# Nanobody Edits Against a Camelimonas DUF3253 Protein

The target was a DUF3253 domain-containing protein from Camelimonas, possibly a single domain of it, and the binder was a nanobody.

Target sequence: MQRRRGVGVHLGLEEAARALLRAAGEGELVDPAVIARAVGGEKPEGWGPLMQPLRLALVKLAHDGSVIIYRKGTPADPDTFRGLYKVGRGPNFDVWEI

Starting nanobody: EVQLVESGGGQVETGGSLRLSCQASGSISSIEYIAWFRQRPGKEREFVATIFWDPPLTTYGSSVKGRFTISRDNAKSTVYLQMNSLKPEDTAVYYCYARLKRGRSWGQGTQVTVSS

A model of the two together, with the target as the first chain:
């Protein structure tokens, strides 16, 4: 059942990031707004507030090697990057597949 | 294809240091990045560190950041993992991993044992 704040099923932001990276395929980059919309819905009041907590979750995933942060197609330092970014599969993402 | 050979493992006391090497051979121009992983007995492989070729960027797992340094020597086609301030929980088999433009490659692993 949808909540009044526009958030449907409360999916973990990390789980949504992994699912979308898996769906996009090896070597593909995903826009964080796409991940936020998957959790918070298509309306800006639903997904917009998720962008900052998602950024923190993606930095945590980068520290465990699951994702790589990219700026303008180039890997970026998860501890210092600024501005628009995308995420791709990291080394730890691929090695756990069977 | 790319072949990876790890070396430099061994036994060391808590607080000590070791330097691991990962020598790459074959189509090394296809490497996008090299990473180190480790596997403790009975545990899943854990990410340790990554070094990207272009731009040259290093990233670290939170359990090793500040203690381990990944680097490379292009002349020798070798990536190093300098491990300082070692703890018993760093005991593991350490694996080198290469991501290529097409495909991936693993080394055979080298044992690191940190005694109390």
């Amino acid at each position: 059942m949808q909540r009044r704040r526009g958030v449907g099923v409360h999916l973990g932001l990390e789980e949504a990031a992994r699912a979308l990276l898996r769906a996009a395929g090896e070597g593909e980059l995903v826009d964080p707004a796409v991940i936020a919309r998957a959790v918070g819905g298509e309306k800006p009041e639903g997904w917009g507030p998720l962008m900052q907590p998602l950024r923190l979750a993606l930095v945590k995933l980068a520290h465990d090697g699951s994702v790589i942060i990219y700026r303008k197609g180039t890997p970026a330092d998860p501890d210092t990057f600024r501005g628009l970014y995308k995420v791709g599969r990291g080394p730890n993402f691929d090695v756990w597949e069977i | 294809e790319v072949q990876l050979v790890e070396s430099g493992g061994g036994q060391v006391e808590t607080g000590g240091s070791l330097r691991l090497s990962c020598q790459a051979s074959g189509s090394i121009s296809s490497i996008e990045y090299i990473a180190w992983f480790r596997q403790r007995p009975g545990k899943e492989r854990e990410f340790v560190a990554t070094i990207f070729w272009d731009p040259p960027l290093t990233t670290y797992g939170s359990s090793v950041k500040g203690r381990f340094t990944i680097s490379r020597d292009n002349a020798k086609s070798t990536v190093y993992l300098q491990m300082n301030s070692l703890k018993p929980e760093d005991t593991a088999v350490y694996y080198c991993y290469a991501r290529l433009k097409r495909g991936r490659s693993w080394g055979q692993g080298t044992q690191v044992t940190v005694s109390s």

The site on the target consisted mostly of loops, including T74 to D79, G90 to N92 and E26, together with strand residue I68 and helical residues A62 to D64. Numbering runs sequentially along each chain, not by an antibody scheme. All structures and binding effects were computed, not measured. Each mutant was made from the best design so far and compared with it.

Mutant 1. With F52H, P55H and R99K, engagement with the target was predicted to be enhanced. In the binder's CDR2, H55 kept the proline's contact with target T74 and added a hydrogen bond to the backbone of target P75, which proline cannot donate. Binder H52 touched target P75 but no longer I68. In CDR3, K99 kept the salt bridge to target E26 and lost the one to D94. The new hydrogen bond plausibly helped, and all three edits were carried forward.

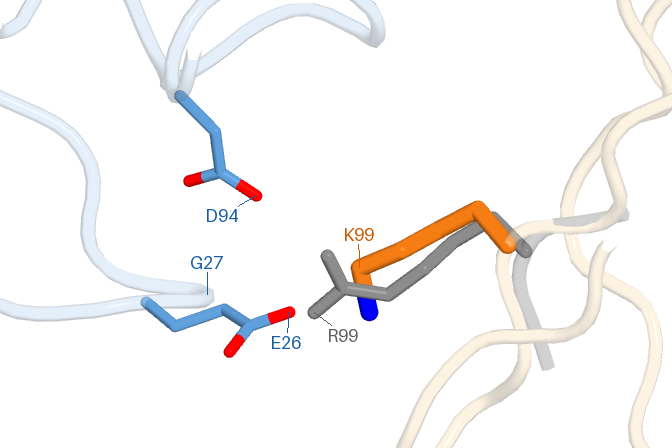
R99K near target E26, G27 and D94, with the old side chain gray, the new one orange and target residues blue. The close-ups each come from a single predicted structure, whose polar contacts are dashed; only those that persist from model to model count as bonds in the text.

Mutant 2. The predicted consequence of L57I was strengthened binding. Like leucine, the isoleucine lay against target P75, A76 and D77, while the backbone of binder Y60 gained a hydrogen bond to target H63. Branching closer to the backbone may have seated CDR2 better on this loop. The edit was kept.

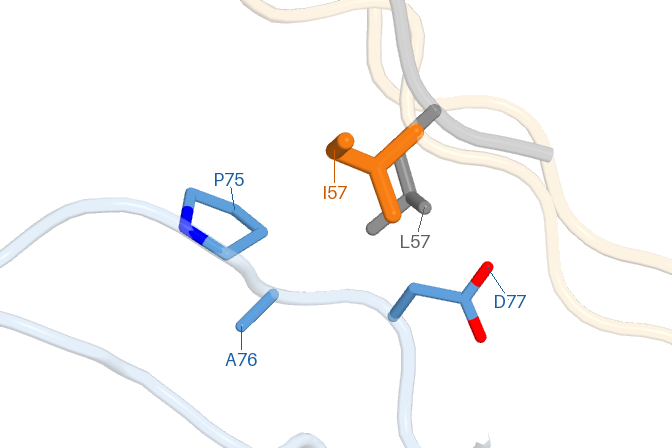
L57I beside target P75, A76 and D77.

Mutant 3. I28V, D54N and I57V yielded a tighter binder in the model. Binder positions 28 and 54 had no lasting contact with the target before or after. The shorter V57 touched only target A76, and the hydrogen bond from binder Y60 disappeared. These contacts did not explain the gain, but all three edits were retained.

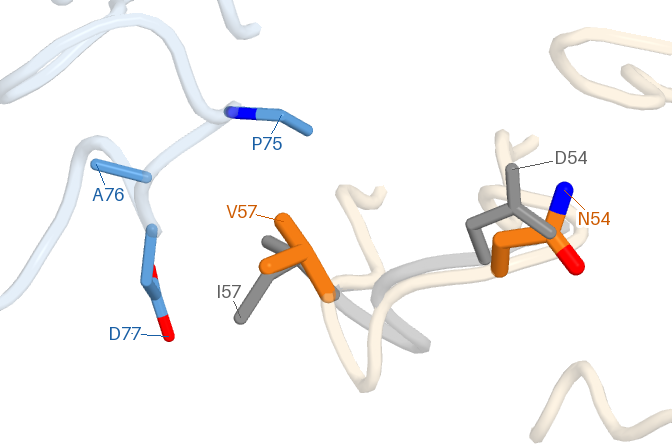
I57V and D54N, shown with target P75, A76 and D77.

Mutant 4. When the binder took on T50I and V57I, its predicted engagement improved. In CDR2, T50 had only grazed target P91, whereas isoleucine rested against the ring, a nonpolar surface suited to a hydrocarbon side chain. Binder I57 reached target P75 again, and the Y60 hydrogen bond returned. Either edit could have helped, and this became the best design so far.

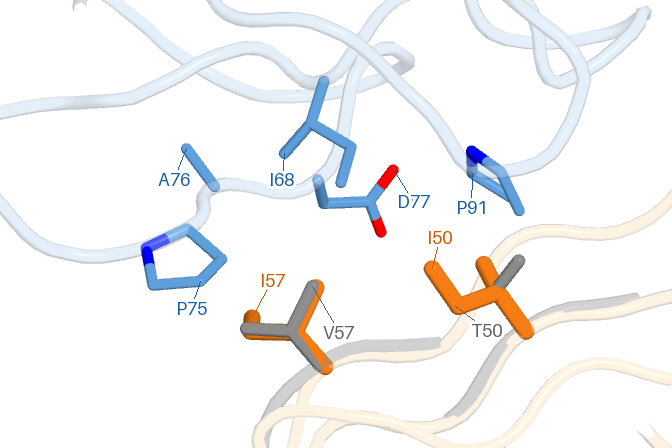
V57I and T50I among target I68, P75, A76, D77 and P91.

Mutant 5. The computed consequence of Y33F, I57F and R104Y was greatly weakened binding, with no reliable placement on the target. Binder Y33, in CDR1, had contacted target I68 and P91, and binder R104, in CDR3, had paired with target E26. The edits removed a hydroxyl, added bulk beside target P75 and A76, and took away a charge. None could be blamed alone, and the set was discarded.

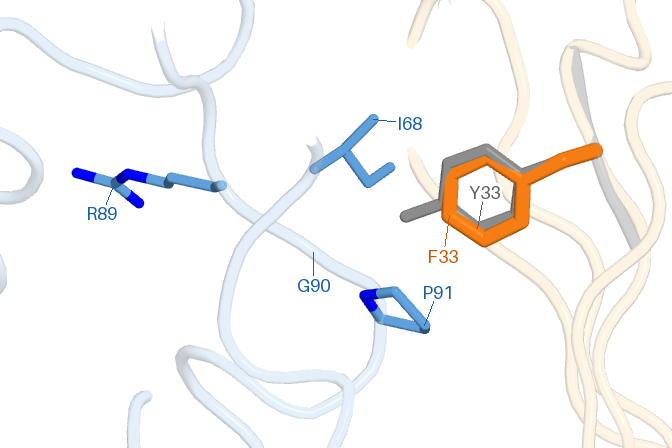
Y33F laid onto the earlier design's pose, near target I68, R89, G90 and P91.

Mutant 6. H52F, H55P and I57L yielded a far looser binder in the prediction and were dropped. Binder F52 touched target I68 and P75, as H52 had come to do in the best design so far, and L57 added target D77. However, binder P55 kept only target T74, losing P75, and binder T59 left target H63. The original CDR2 residues apparently fitted this surface less well.

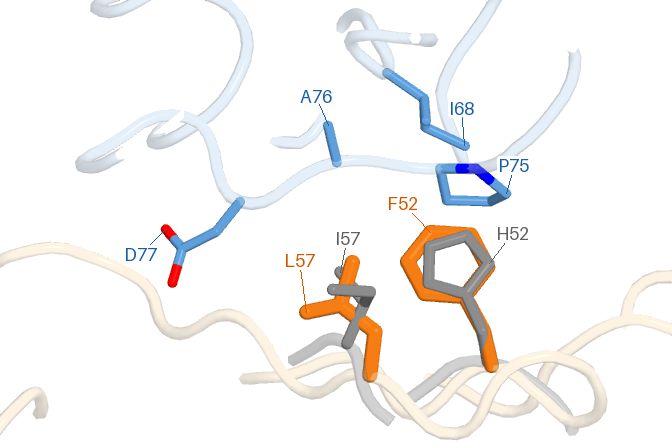
I57L and H52F with target I68, P75, A76 and D77.

Mutant 7. With only H52F and I57L, engagement was again expected to be impaired, though less severely. Contacts at these positions matched mutant 6, and binder T59 again lost target H63. The two mutants differed only at binder position 55, suggesting that histidine, which could reach target P75, served better there than proline. Neither edit was kept.

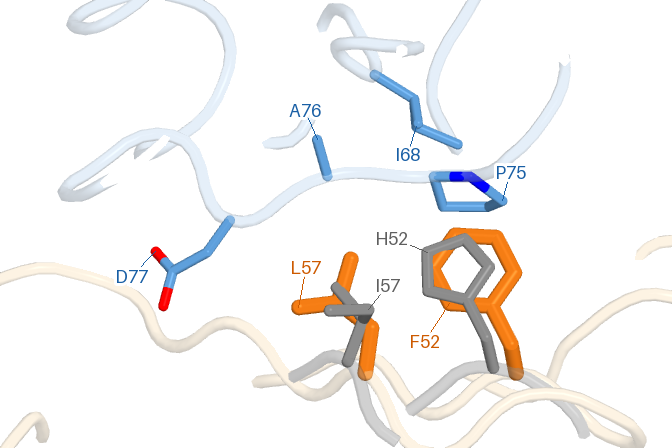
I57L and H52F beside target I68, P75, A76 and D77.

Mutant 8. The predicted consequence of I57R and T59N was much weaker binding, and both were rejected. Binder I57 had covered target P75 and A76, and binder T59 had met target H63 and P78. No dependable pose emerged, but a long, charged arginine and a more polar asparagine were probably poor partners for this proline-rich stretch.

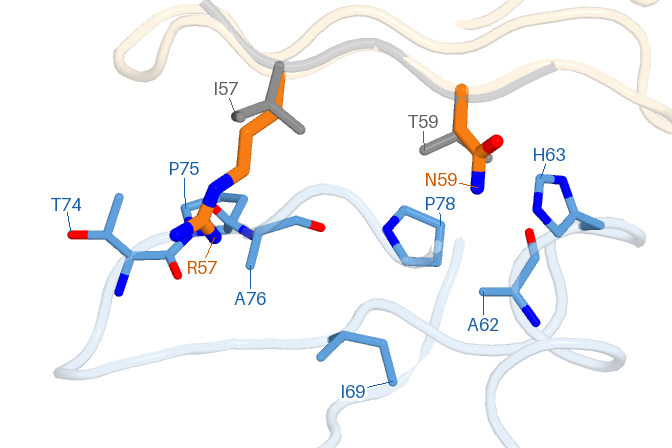
T59N and I57R laid onto the earlier design's pose, near target H63, P75, A76 and P78.

Mutant 9. Y33E and H52N gave a far looser modelled binder that could not be placed with confidence. Both original rings had leaned on target I68, with binder Y33 also on target P91 and binder H52 on target P75. Exchanging them for a carboxylate and a small amide probably left this nonpolar patch poorly covered. The pair was dropped.

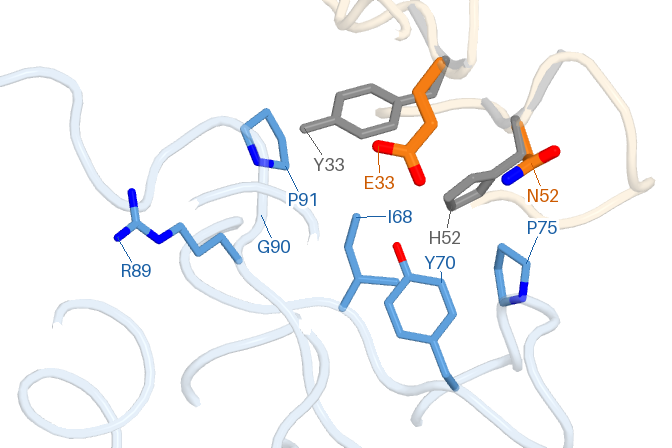
Y33E and H52N laid onto the earlier design's pose, near target I68, P75 and P91.

Mutant 10. Once the binder took on I50W, T59W and R104Y, predicted engagement fell sharply. Binder W50 spread from target P91 onto I68 and P75. Binder W59 traded target H63 for I68 and a hydrogen bond to the backbone of A62. Yet binder A35 and F47 lost target P91, F47 also lost N92, and Y104 offered nothing in place of the salt bridge to target E26. The large rings may have pushed their neighbours off the target. The edits were discarded.

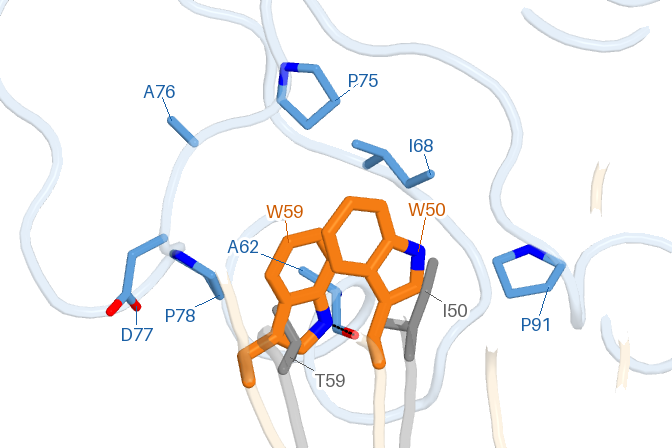
T59W and I50W among target A62, I68, P75, P78 and P91.

Mutant 11. The computed consequence of Y33F and A35Y was severely weakened binding, without a trustworthy pose. Both binder positions had contacted target P91. The alanine's small methyl group already reached that ring, so tyrosine may have had no room, although the lost hydroxyl at position 33 could also have mattered. Neither edit went forward.

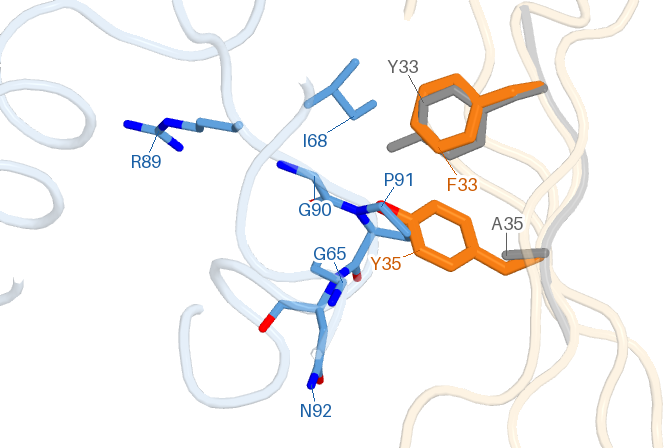
Y33F and A35Y laid onto the earlier design's pose, near target I68, G90, P91 and N92.

Mutant 12. I50T, I57V and T58A yielded a looser binder in the model and were not kept. Binder T50 again scarcely reached target P91, while V57 held target P75 and A76. Position 58 made no stable contact in either form, and binder T59 lost target H63. The result agreed with mutant 4 in suggesting a preference for a larger nonpolar residue at position 50.

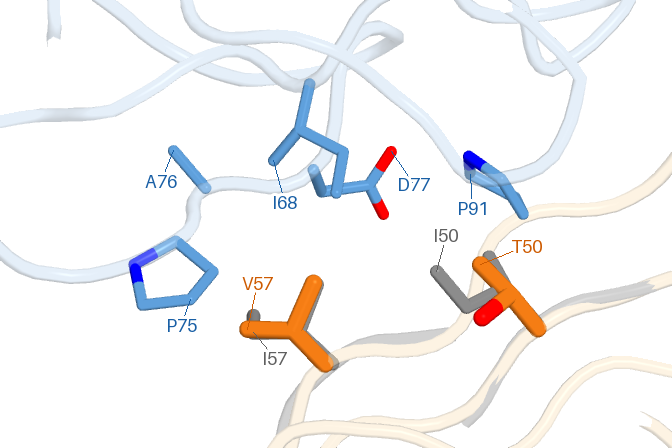
I57V and I50T with target I68, P75, A76, D77 and P91.

Mutant 13. With I50V and R104P, engagement was predicted to be impaired. Binder V50 still met target P91, though with one carbon fewer. Binder P104 lost the salt bridge to target E26 and made no consistent contact instead. Losing the charge pair was a plausible cause, but the smaller valine or proline's backbone constraint could have contributed. Both edits were dropped.

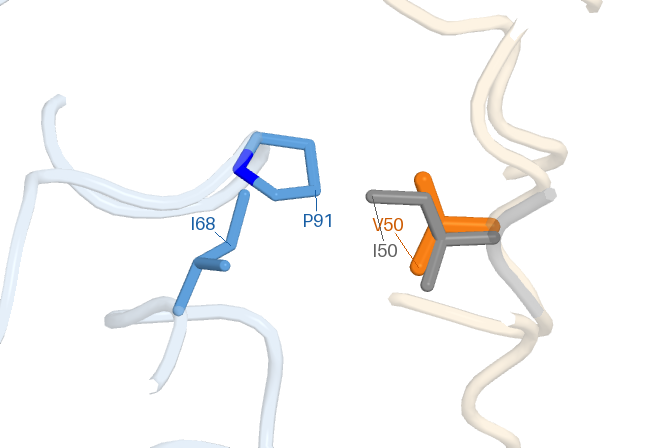
I50V beside target I68 and P91.

Mutant 14. The modelled consequence of Y33H, T59G and Y97H was far weaker binding. Binder H33 kept target P91 but lost I68, and H97 in CDR3 only brushed the P91 ring that tyrosine had pressed against. Binder G59, lacking a side chain, gave up target H63 and P78, and the Y60 hydrogen bond vanished. The smaller residues seemed to thin the interface in several places, and the set was rejected.

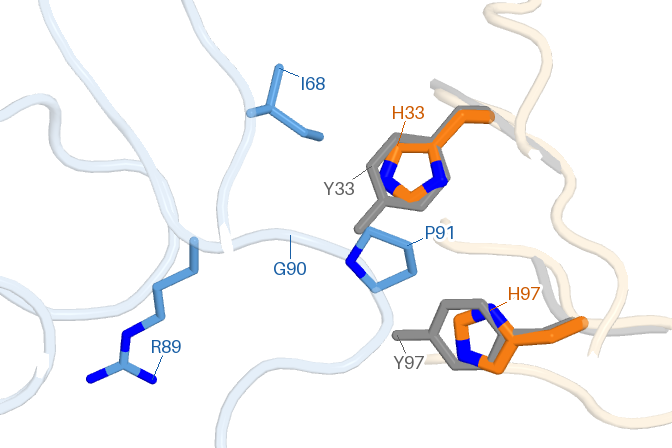
Y33H and Y97H near target I68, R89, G90 and P91.

Mutant 15. I57V, T59S and Y97M yielded a binder predicted to be about equivalent to the best design so far. Binder V57 retained target P75 and A76, and S59 kept target P78 but not H63. Binder M97 still lay on target P91, suggesting that a nonpolar chain could stand in for the ring. The Y60 hydrogen bond was lost, while binder R104 gained one to the backbone of target P91. With no clear gain, the edits were not adopted.

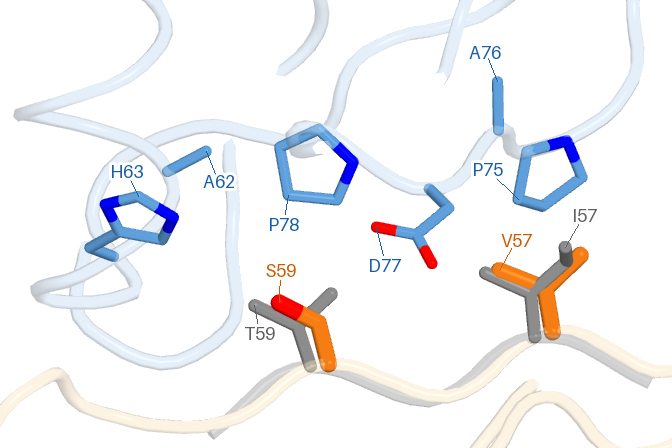
I57V and T59S alongside target H63, P75, A76 and P78.

Mutant 16. When the binder took on I50L and R104K, predicted engagement was roughly preserved. Binder L50 kept target P91 and added I68, while K104 formed its salt bridge with target E97 instead of E26. Binder I57 gained target D77, and T59 lost target P78. Conserving nonpolar bulk and positive charge apparently sufficed, but the best design so far stayed unchanged.

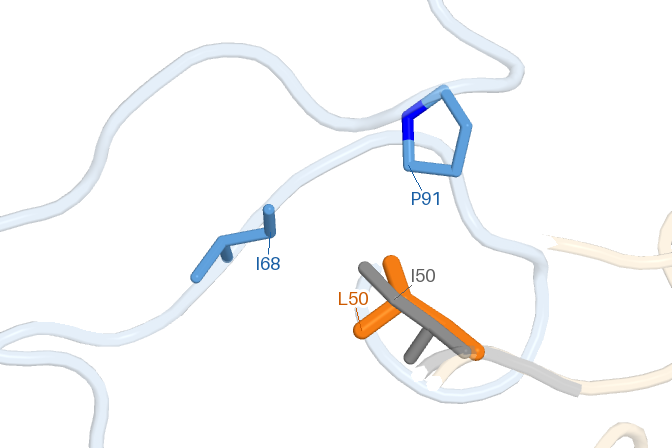
I50L beside target I68 and P91.

Mutant 17. The predicted consequence of I57A and R104L was greatly weakened binding, with no credible pose. Alanine removed most of the binder side chain that had covered target P75 and A76, and leucine could not pair with the charge of target E26. Either loss might have been responsible, and neither edit was kept.

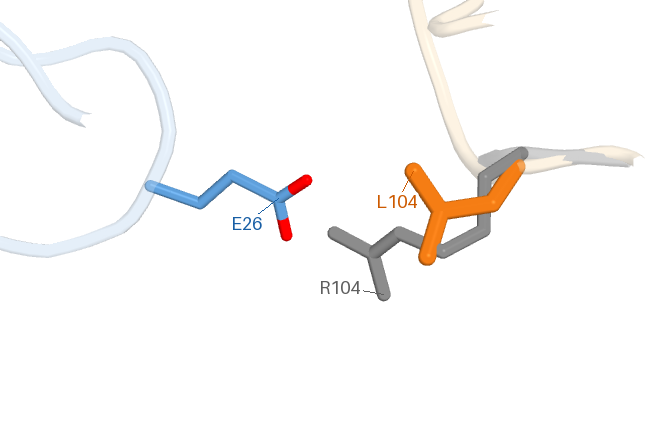
R104L laid onto the earlier design's pose, near target E26.

Mutant 18. Y33R and Y97D produced a much looser binder in the model, and its position on the target was uncertain. Both binder tyrosines had rested on target P91, with Y33 also on target I68. Charged groups are costly to bury against such hydrocarbon surfaces, which probably explained the loss. The edits were discarded.

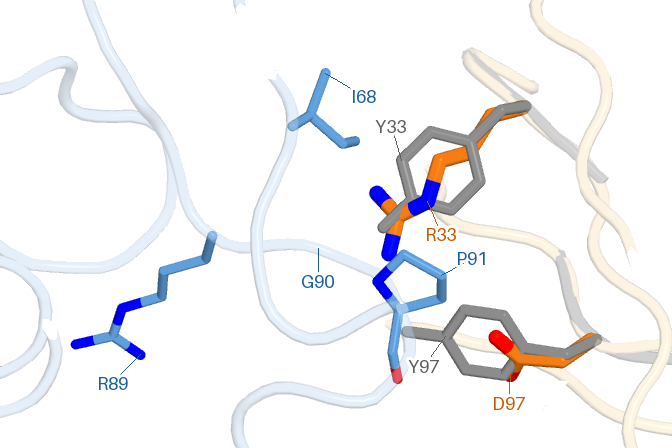
Y33R and Y97D laid onto the earlier design's pose, near target I68, R89, G90 and P91.

Mutant 19. With Y33F, A35K and T59L, engagement was expected to be severely impaired, and no convincing pose was found. Lysine brought length and charge to where binder A35 had met target P91, and leucine enlarged the residue facing target H63 and P78. Crowding was plausible, but Y33F was also present, as in mutants 5 and 11, and was never tested alone. These edits were dropped.

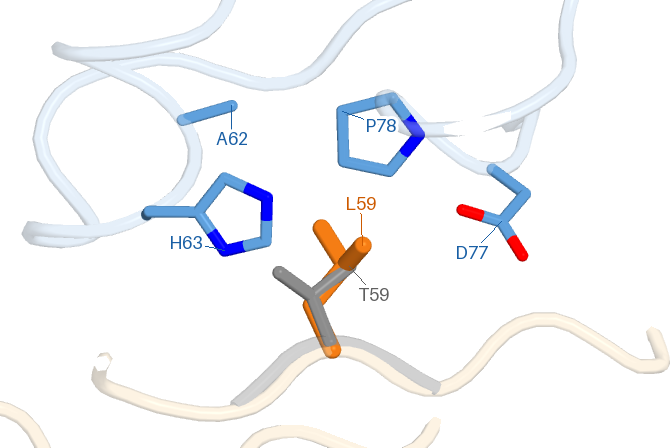
T59L laid onto the earlier design's pose, near target A62, H63, D77 and P78.

The best design overall was mutant 4, which differed from the start by I28V, T50I, F52H, D54N, P55H, L57I and R99K. It was predicted to bind far better than the starting nanobody, with a confidently modelled interface.

Final nanobody: EVQLVESGGGQVETGGSLRLSCQASGSVSSIEYIAWFRQRPGKEREFVAIIHWNHPITTYGSSVKGRFTISRDNAKSTVYLQMNSLKPEDTAVYYCYAKLKRGRSWGQGTQVTVSS

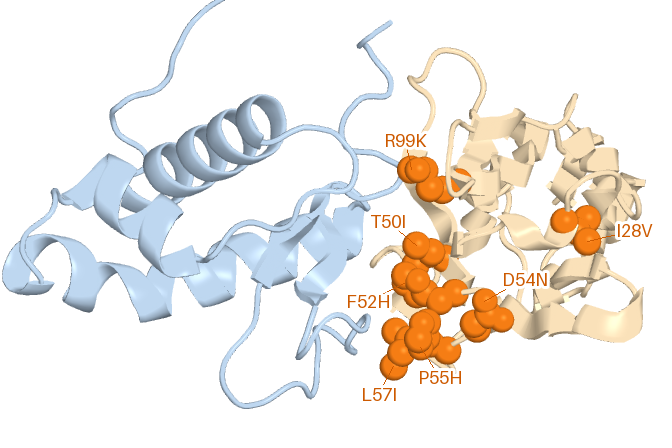
The final complex, with the target pale blue, the binder pale orange and side chains that differ from the start as orange spheres.

For this target, the predictions favored a close, largely nonpolar fit around its P91 and I68. The binder supplied it with Y33, a small A35, framework F37 and F47, a medium-sized aliphatic residue at 50 (isoleucine or leucine), and tyrosine or perhaps methionine at 97. Along the target's T74 to P78 loop, they favored binder histidines at 52 and 55, isoleucine or possibly valine at 57, and a small hydroxyl-bearing residue at 59, next to the Y60 backbone hydrogen bond to target H63. Positive binder residues met the target's acidic ones, K65 pairing with D79, and K99 and R104 with E26.

The predictions disfavored charges or oversized side chains against the target's prolines, trimming the binder's contact residues to alanine or glycine, and removing the positive charge at binder position 104. Every mutant that replaced binder Y33 also fared far worse. Because most edits came in groups, these preferences were better supported as a pattern than at any single position.